# Side chains at the interface of a minibinder and a phosphopantetheinyl transferase

A helix-borne tryptophan, with other aromatic rings nearby, marks the binding site on this target, a 4'-phosphopantetheinyl transferase domain-containing protein from Mucilaginibacter. The starting design was a 63-residue minibinder. Every structure and outcome here came from prediction rather than experiment, so effects on binding are at best plausible estimates.

Target sequence: MISIGNDIVDLTAIDRHRTQQKAFYSKILSDKEQQLYSRSSSAKQLPFEIFVWLLWSAKESVYKFAKRNDPDLVFSPARIVIQSIFEPEFSELEDFQNSTLEEIGFASVSTFNLEINHKGNVYYSRSCIFNDLIATFTGDKPHLEHIQWGIKKIHSSDAASQSAAVRAFLLQRLNERFPNKADFTINKSLVGYPVILDGQNQTDLKVSFAHHGHYVAYAIGV

Starting binder: SSLFSELRKFLVLTALWFFILMLVDFDEVDFDFEDEEDAAKALADYLEKNPEKLEEFKKMYGR

Co-folded model of the target and the binder:
Amino acid sequence: MISIGNDIVDLTAIDRHRTQQKAFYSKILSDKEQQLYSRSSSAKQLPFEIFVWLLWSAKESVYKFAKRNDPDLVFSPARIVIQSIFEPEFSELEDFQNSTLEEIGFASVSTFNLEINHKGNVYYSRSCIFNDLIATFTGDKPHLEHIQWGIKKIHSSDAASQSAAVRAFLLQRLNERFPNKADFTINKSLVGYPVILDGQNQTDLKVSFAHHGHYVAYAIGV
Amino acid sequence: SSLFSELRKFLVLTALWFFILMLVDFDEVDFDFEDEEDAAKALADYLEKNPEKLEEFKKMYGR
């Protein structure tokens, strides 16, 4: 795995009325992507504003994946194109009940699975959707079962608290998963993305952080 | 300005895009940013002219 992407949207911190205005959502969704919403065959259709933020989260997640090895990449949501969406069966969205949720792979959670094109490359995302948040994880291969990820609800919503919380959250989980290597630290690369060190040696682990409102998330892969 | 410097220092491009989407009137800013500097300048300039939006931003950002 050469990179990884993620994103998180605190749905209690967005403006749902503003999201439903065409002048807003046309900044994010192409006409073709709006047609994906109209063609959904699910027995329960997502509210349109949640669909907009689902696609936003996938686009940002792909950008984060791609920018890691292309530092001059411009963020242009219209050029990050969701080509297909595979919806899980669900009767209604649930609230995020716990303070944390974490897993290796996606076997124990329902996900919306997206195929995304950006600059001729194909990406694959998995999104967990709750009433109060969207968490999205992205790779460049069709299956994402090696991705270890976590979502944590935090009391504070300021940027410094979010950053500190997600770093502490990840370090705790790395130490649990790799007890023989329990000297992990998280630094920034020269171009600004997070890197995981074991002692002084950079690991092969790829990491992405996301935070919004009262939610933080990490994704790691090998 | 000090607002521009704060935004450029602490916010990545997608976060700046997000705040501009949430706060800025739709025709006030072109969403054609080359980097964090362009987006941070656009957001800072708008917030400095729009004190009520600056207060909304402070509540959302918390810094």

The binder's second helix lay across that tryptophan, target Trp56. Each trial altered the template, meaning the best design so far, and was compared with it. Substitutions always refer to the binder.

## The second helix and the aromatic patch

Trial 1 combined L21A and E34R. Leu21 had nestled among target Phe24, Lys27, Ile28 and Trp56, while Glu34 only grazed target Val74. The modelled interface deteriorated sharply, and no reliable binding position emerged. Alanine probably left a hydrophobic hollow unfilled, although the charge reversal may have contributed.

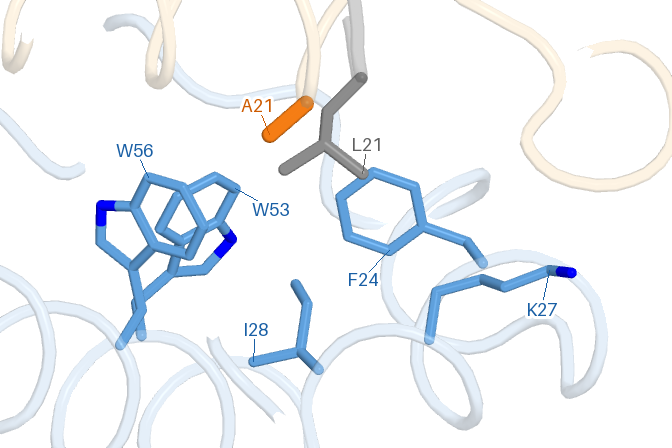
L21A beside target Phe24, Lys27, Ile28 and Trp56, with the old side chain gray, the new one orange and target residues blue. Each close-up shows one of several predicted models, with close polar atoms joined by dashes; the text counts only contacts that most of the models share.

Trial 2 made F18L and Y61I. Phe18 had rested against target Trp53, Trp56 and His212, and Tyr61 against target Ala159. The pair was expected to hurt badly. The binder could not be placed with confidence, perhaps because leucine lacks a flat face to set against those rings.

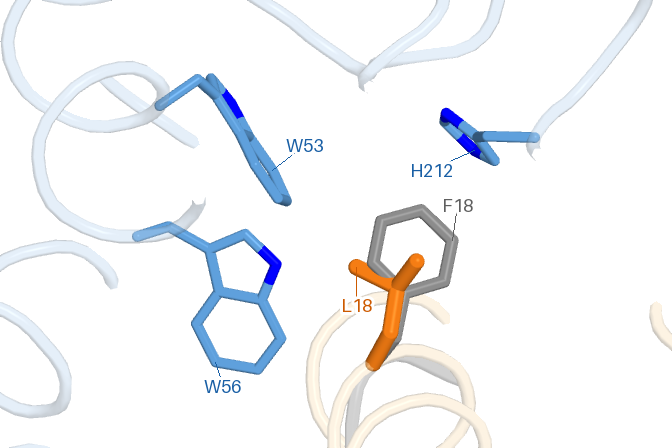
F18L with target Trp53, Trp56 and His212.

In trial 3, F18I altered the same position, and L13F replaced a leucine touching target Phe75. The modelled interface deteriorated severely, leaving the binder's position uncertain. Losing the ring at 18 or adding bulk at 13 could have been responsible.

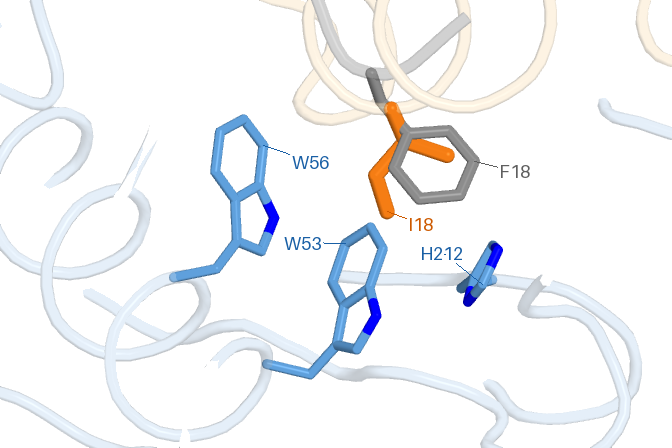
F18I with target Trp53, Trp56 and His212.

## Around target Glu60 and Phe75

Trial 4 paired T14P with D32E. Thr14 had hydrogen-bonded to target Glu60 and lain against Tyr63 and Phe75; Asp32 had no stable partner. The modelled interface improved, and this design became the template. Pro14 kept the same neighbours without the hydrogen bond, and the longer Glu32 reached target Lys27 to form a salt bridge. The binder shifted, gaining backbone hydrogen bonds to target Tyr63, Lys67 and Phe75 while its Leu13 and Phe18 lost packing. Proline may have suited the aromatic surface, but either substitution could explain the gain.

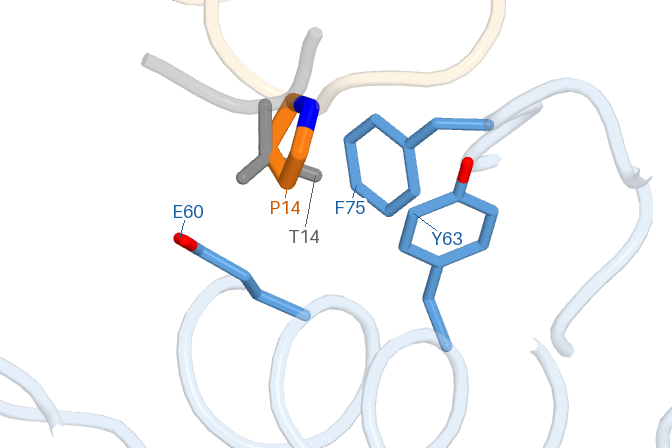
T14P with target Glu60, Tyr63 and Phe75.

Trial 5 tested P14K, at the proline beside target Glu60, Tyr63 and Phe75, with L21M, at the leucine against target Phe24, Ile28 and Trp56. These were expected to hurt greatly, and no dependable complex resulted. Lysine may have been too long for its spot despite the nearby glutamate, or methionine a poor match for leucine's branched shape.

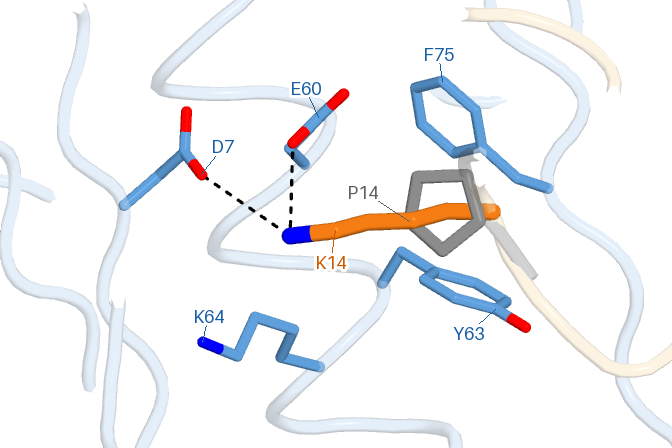
P14K with target Asp7, Glu60, Tyr63, Lys64 and Phe75.

## The loops and the tail

Trial 6 introduced M22R, F26Y and E36R. Met22 had brushed target Arg18, Phe26 had covered target Ala23, Phe24 and Lys27, and Glu36 had touched target Val74 and hydrogen-bonded to Ser76. A steep deterioration left the model without a trustworthy arrangement. Repulsion between the new Arg22 and target Arg18 was one possible cause.

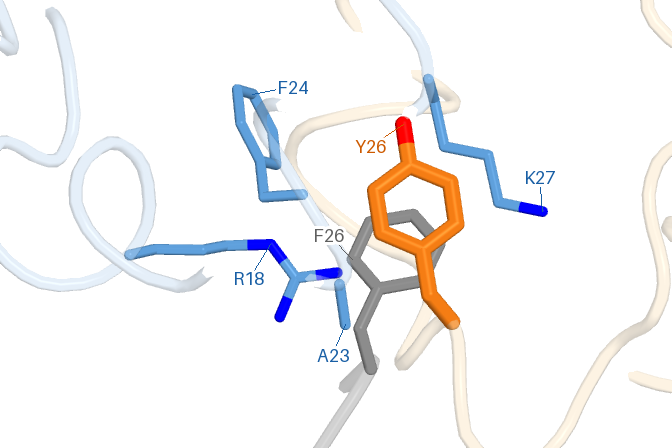
F26Y with target Arg18, Ala23, Phe24 and Lys27.

Trial 7 brought together L13M, W17F and Y61R. Leu13 had skimmed target Tyr63 and Phe75, Trp17 had contacted target Lys27, Trp56, Phe75 and Pro77, and Tyr61 by now had no lasting contact. The modelled interface improved greatly, and all three entered the template. Met13 packed on Phe75, and the smaller Phe17 kept Trp56, Phe75 and Pro77. Arg61 formed a salt bridge with target Asp10, hydrogen-bonded to Thr12 and lay along Ala13, Ser157, Gly213 and His214.

The binder shifted again, giving up the backbone bonds from trial 4 but returning its Phe18 to target Trp53, Trp56 and His212. A tail anchored by charge and a better-seated helix probably both mattered, though their contributions were not separated.

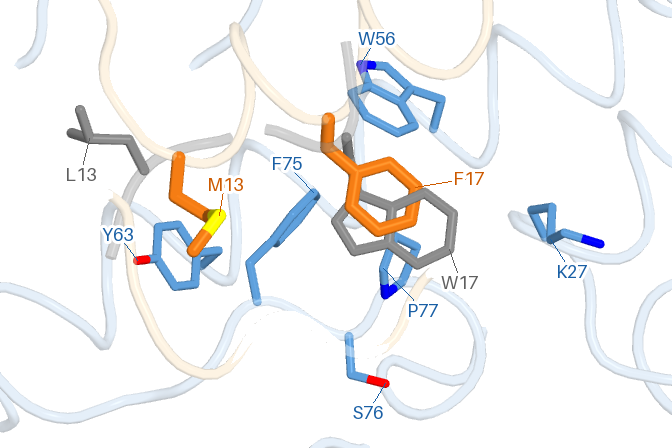
W17F and L13M with target Lys27, Trp56, Tyr63, Phe75 and Pro77.

Trial 8 made R61Y and G62M. Arg61 had paired with target Asp10, and the Gly62 backbone had hydrogen-bonded to target Ser157, Gln162 and Gly213. The substitutions were expected to hurt considerably. Tyr61 found no stable partner, Met62 merely grazed target Asp158, and binder Arg63 lost its salt bridges to target Asp7 and Glu60. The tail apparently depended on the charge at 61, the compactness of glycine, or both.

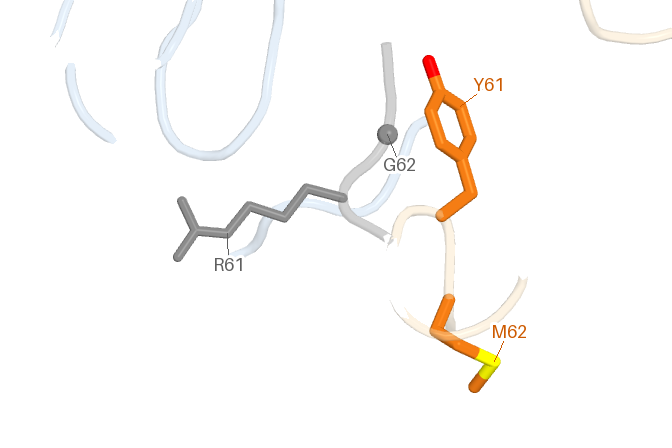
R61Y and G62M, with the old binder overlaid on the new pose and no target residue near enough to draw.

Trial 9 combined M13E, F18Y and R61Q, changing the residues that met target Phe75, the Trp53 and Trp56 pair, and Asp10, respectively. The modelled interface deteriorated markedly. In a shifted complex, Glu13 only brushed target Tyr63 and Gln61 held nothing steadily. Tyr18 kept Trp56 and hydrogen-bonded to target His212, but lost Trp53. That bond seemingly could not offset the lost packing and charge pairing.

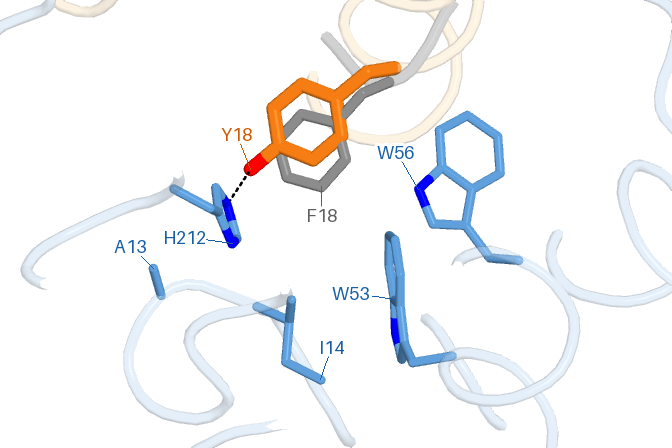
F18Y with target Trp53, Trp56 and His212.

## The aromatic patch and the Arg18 edge

Trial 10 made F18L, at the ring against target Trp53, Trp56 and His212, and E34A, at the fringe near target Val74. The modelled interface deteriorated substantially. Leu18 retained both tryptophans but lost His212, and binder Arg61 let go of target Asp10, Thr12 and Ser157. Ala34 remained peripheral. Since His212 adjoins the tail's binding site, the ring at 18 may have helped to seat helix and tail together.

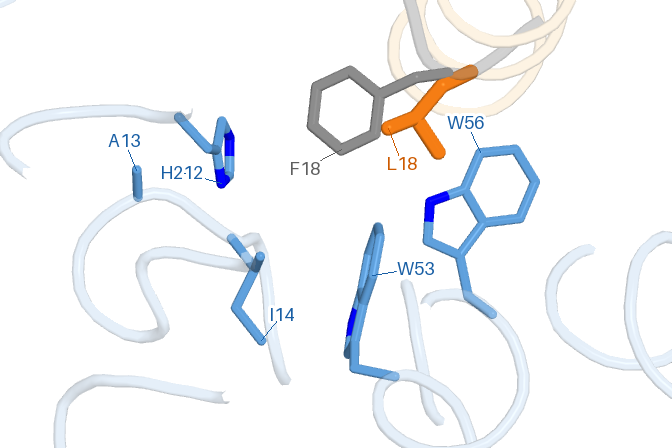
F18L with target Ala13, Ile14, Trp53, Trp56 and His212.

Trial 11 introduced L21S and F26A. Leu21 had touched target Phe24, Lys27 and Ile28, and Phe26 target Arg18, Ala23 and Phe24. The changes were expected to hurt a great deal. Ser21 kept a backbone hydrogen bond to Arg18 but packed only on Phe24, while Ala26 settled against Ala23 and Lys27, bonding to the latter through its backbone. Binder Met22 also lost target Ile14 and Asp15. Too little hydrophobic surface probably remained.

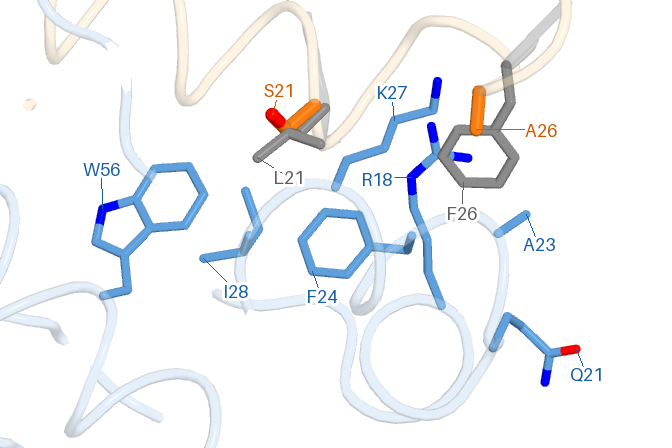
L21S and F26A with target Arg18, Ala23, Phe24, Lys27 and Ile28.

Trial 12 tested V24A and E34L. Val24 had hydrogen-bonded to target Arg18 through its backbone, and Glu34 had scarcely reached target Val74. The modelled interface was essentially unchanged, and the template stayed. Both contacts persisted, presumably because neither depended much on the side chain.

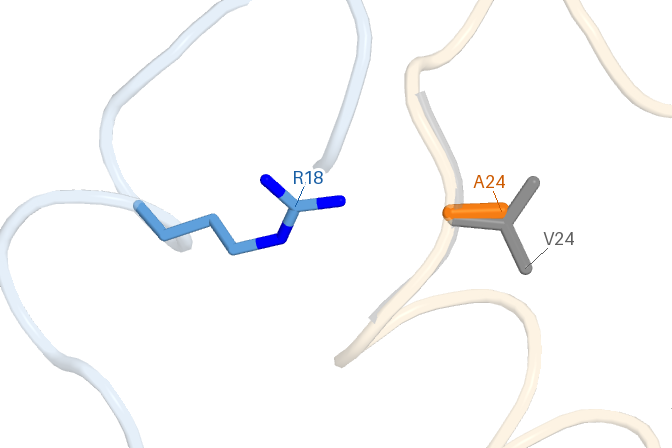
V24A with target Arg18.

## The tail and the acidic patch

Trial 13 paired G62A with R63H. Gly62 had made backbone bonds to target Ser157, Gln162 and Gly213. Arg63 had formed salt bridges with target Asp7 and Glu60, and hydrogen bonds to His212 and the Ile8 backbone. The modelled interface deteriorated heavily. Ala62 only skimmed Ser157 and Asp158, His63 managed a backbone bond to Ser157, and binder Arg61 lost target Asp10. Histidine lacks arginine's reach and reliable charge, and even a methyl group at 62 may have crowded the tail.

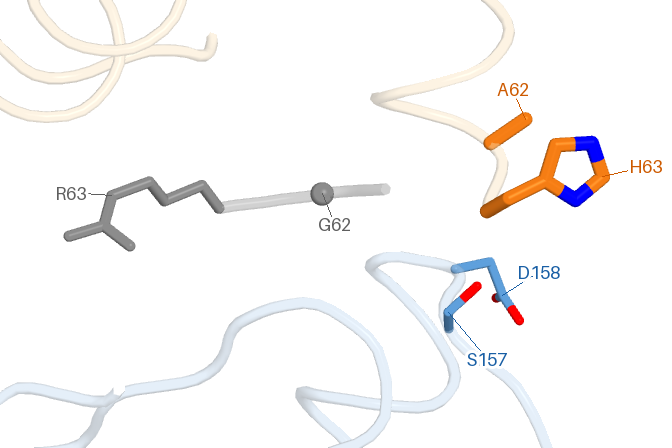
R63H and G62A near target Ser157 and Asp158, with the old binder overlaid on the new pose.

## The helix face and its flanks

Trial 14 made L21V, at the leucine against target Phe24, Lys27 and Ile28, and F33I, at a residue just touching target Val74. This was expected to hurt severely. Ile33 stayed marginal, while Val21 kept Phe24 and the backbone bond to target Arg18 but lost Lys27 and Ile28. Valine was probably too short, though an effect of F33I on the binder's fold could not be excluded.

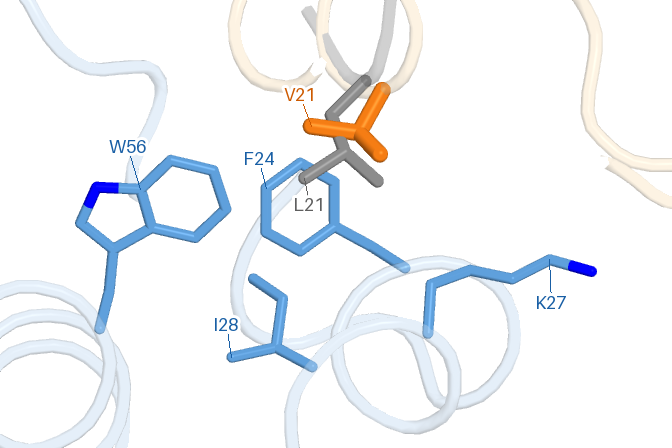
L21V with target Phe24, Lys27, Ile28 and Trp56.

Trial 15 combined F18L, L21Q and F26N, at residues spanning target Trp53, Trp56, His212, Ile28 and Phe24. The modelled interface deteriorated so far that no credible placement remained. Removing a ring and putting polar amides in hydrophobic positions likely stripped away too much packing.

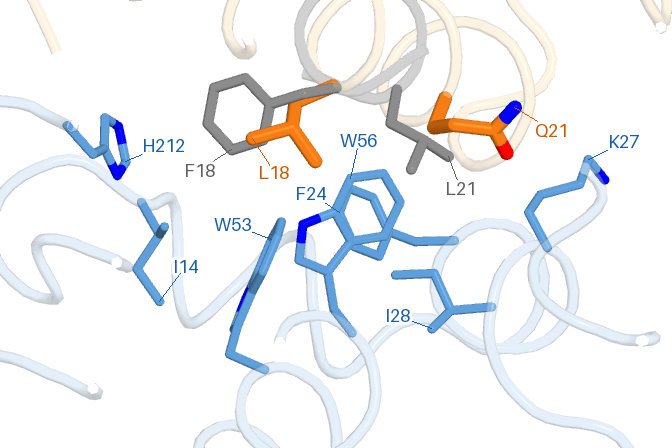
F18L and L21Q with target Phe24, Ile28, Trp53, Trp56 and His212, the variant being overlaid on the earlier design's pose.

Trial 16 introduced F10S and A39M, where neither original residue had a steady target contact. The modelled interface improved, and both were carried forward. Ser10 still had no partner, Met39 lightly touched target Val74 and Phe75, and binder Met13 gained packing on Val74. The hydrophobic rim may have become snugger, but such modest contacts did not fully explain the gain.

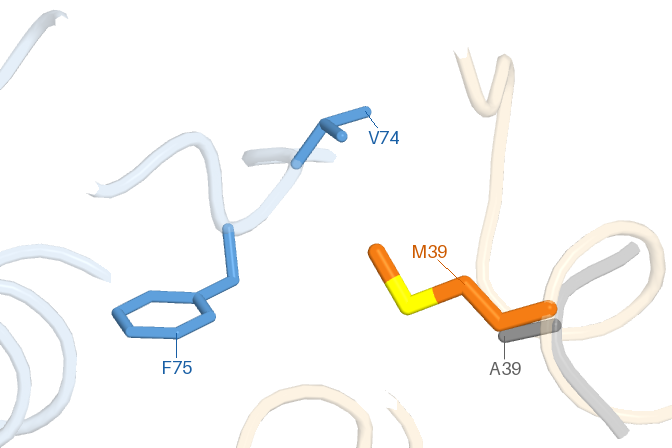
A39M with target Val74 and Phe75.

Trial 17 made F18I, F31S and R63M. Phe18 had faced the target's tryptophans, Phe31 had leaned on target Lys27, and Arg63 had paired with target Asp7 and Glu60. Together they were expected to hurt drastically, and the complex could not be modelled reliably. Methionine cannot form salt bridges, and the loss of two rings probably compounded the damage.

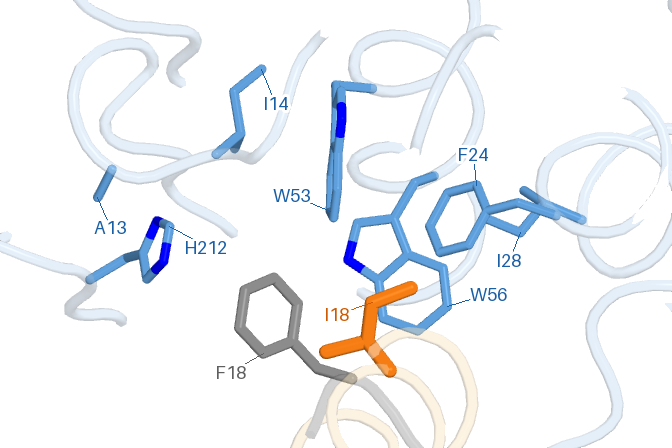
F18I with target Trp53, Trp56, His212 and neighbouring residues.

Trial 18 tested L21N and F26Y. Leu21 had contacted target Phe24, Lys27, Ile28 and Trp56, and Phe26 target Arg18, Ala23 and Phe24. A large deterioration of the modelled interface followed. Asn21 gained a hydrogen bond to the Phe24 backbone but lost Ile28 and Trp56, and Tyr26 kept only Ala23. Added polarity appeared a poor exchange for close packing.

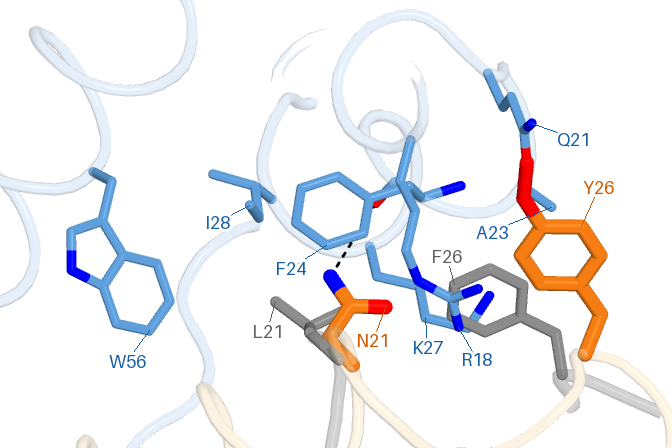
L21N and F26Y with target Arg18, Ala23, Phe24, Ile28 and Trp56.

## What the target asks of a binder

The best design came from trial 16 and carried F10S, L13M, T14P, W17F, D32E, A39M and Y61R. Its interface was confidently predicted and much improved over the start.

Final binder: SSLFSELRKSLVMPALFFFILMLVDFDEVDFEFEDEEDMAKALADYLEKNPEKLEEFKKMRGR

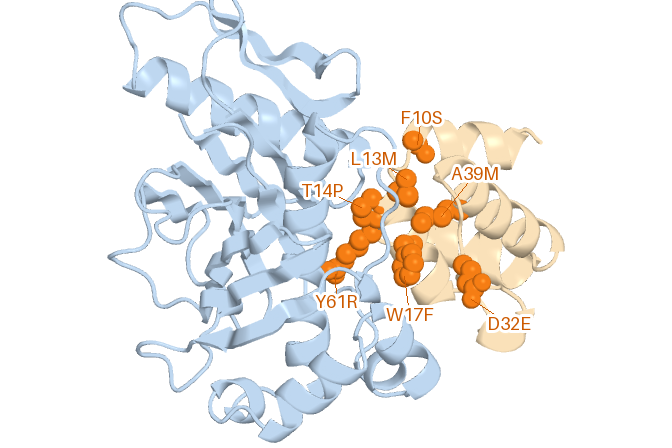
The final complex, with the target pale blue, the binder pale orange and side chains that differ from the start as orange spheres.

Because substitutions always came in groups, the preferences at single positions are inferences. The predictions favored a hydrophobic helix face, with binder Phe18 against target Trp53, Trp56 and His212, and binder Leu21 among target Phe24, Lys27, Ile28 and Trp56. Binder Met13, Pro14 and Phe17 surrounded target Phe75, and binder Met22 and Phe26 covered target Phe24. They also favored an Arg61-Gly62-Arg63 tail, whose arginines reached target Asp10, Asp7 and Glu60 while the glycine bonded through its backbone.

Binder positions 24 and 34 appeared tolerant. The predictions argued against replacing Phe18 or Leu21, even with similar residues, against adding polarity to the hydrophobic face, and against giving up the tail's glycine or its positive charges.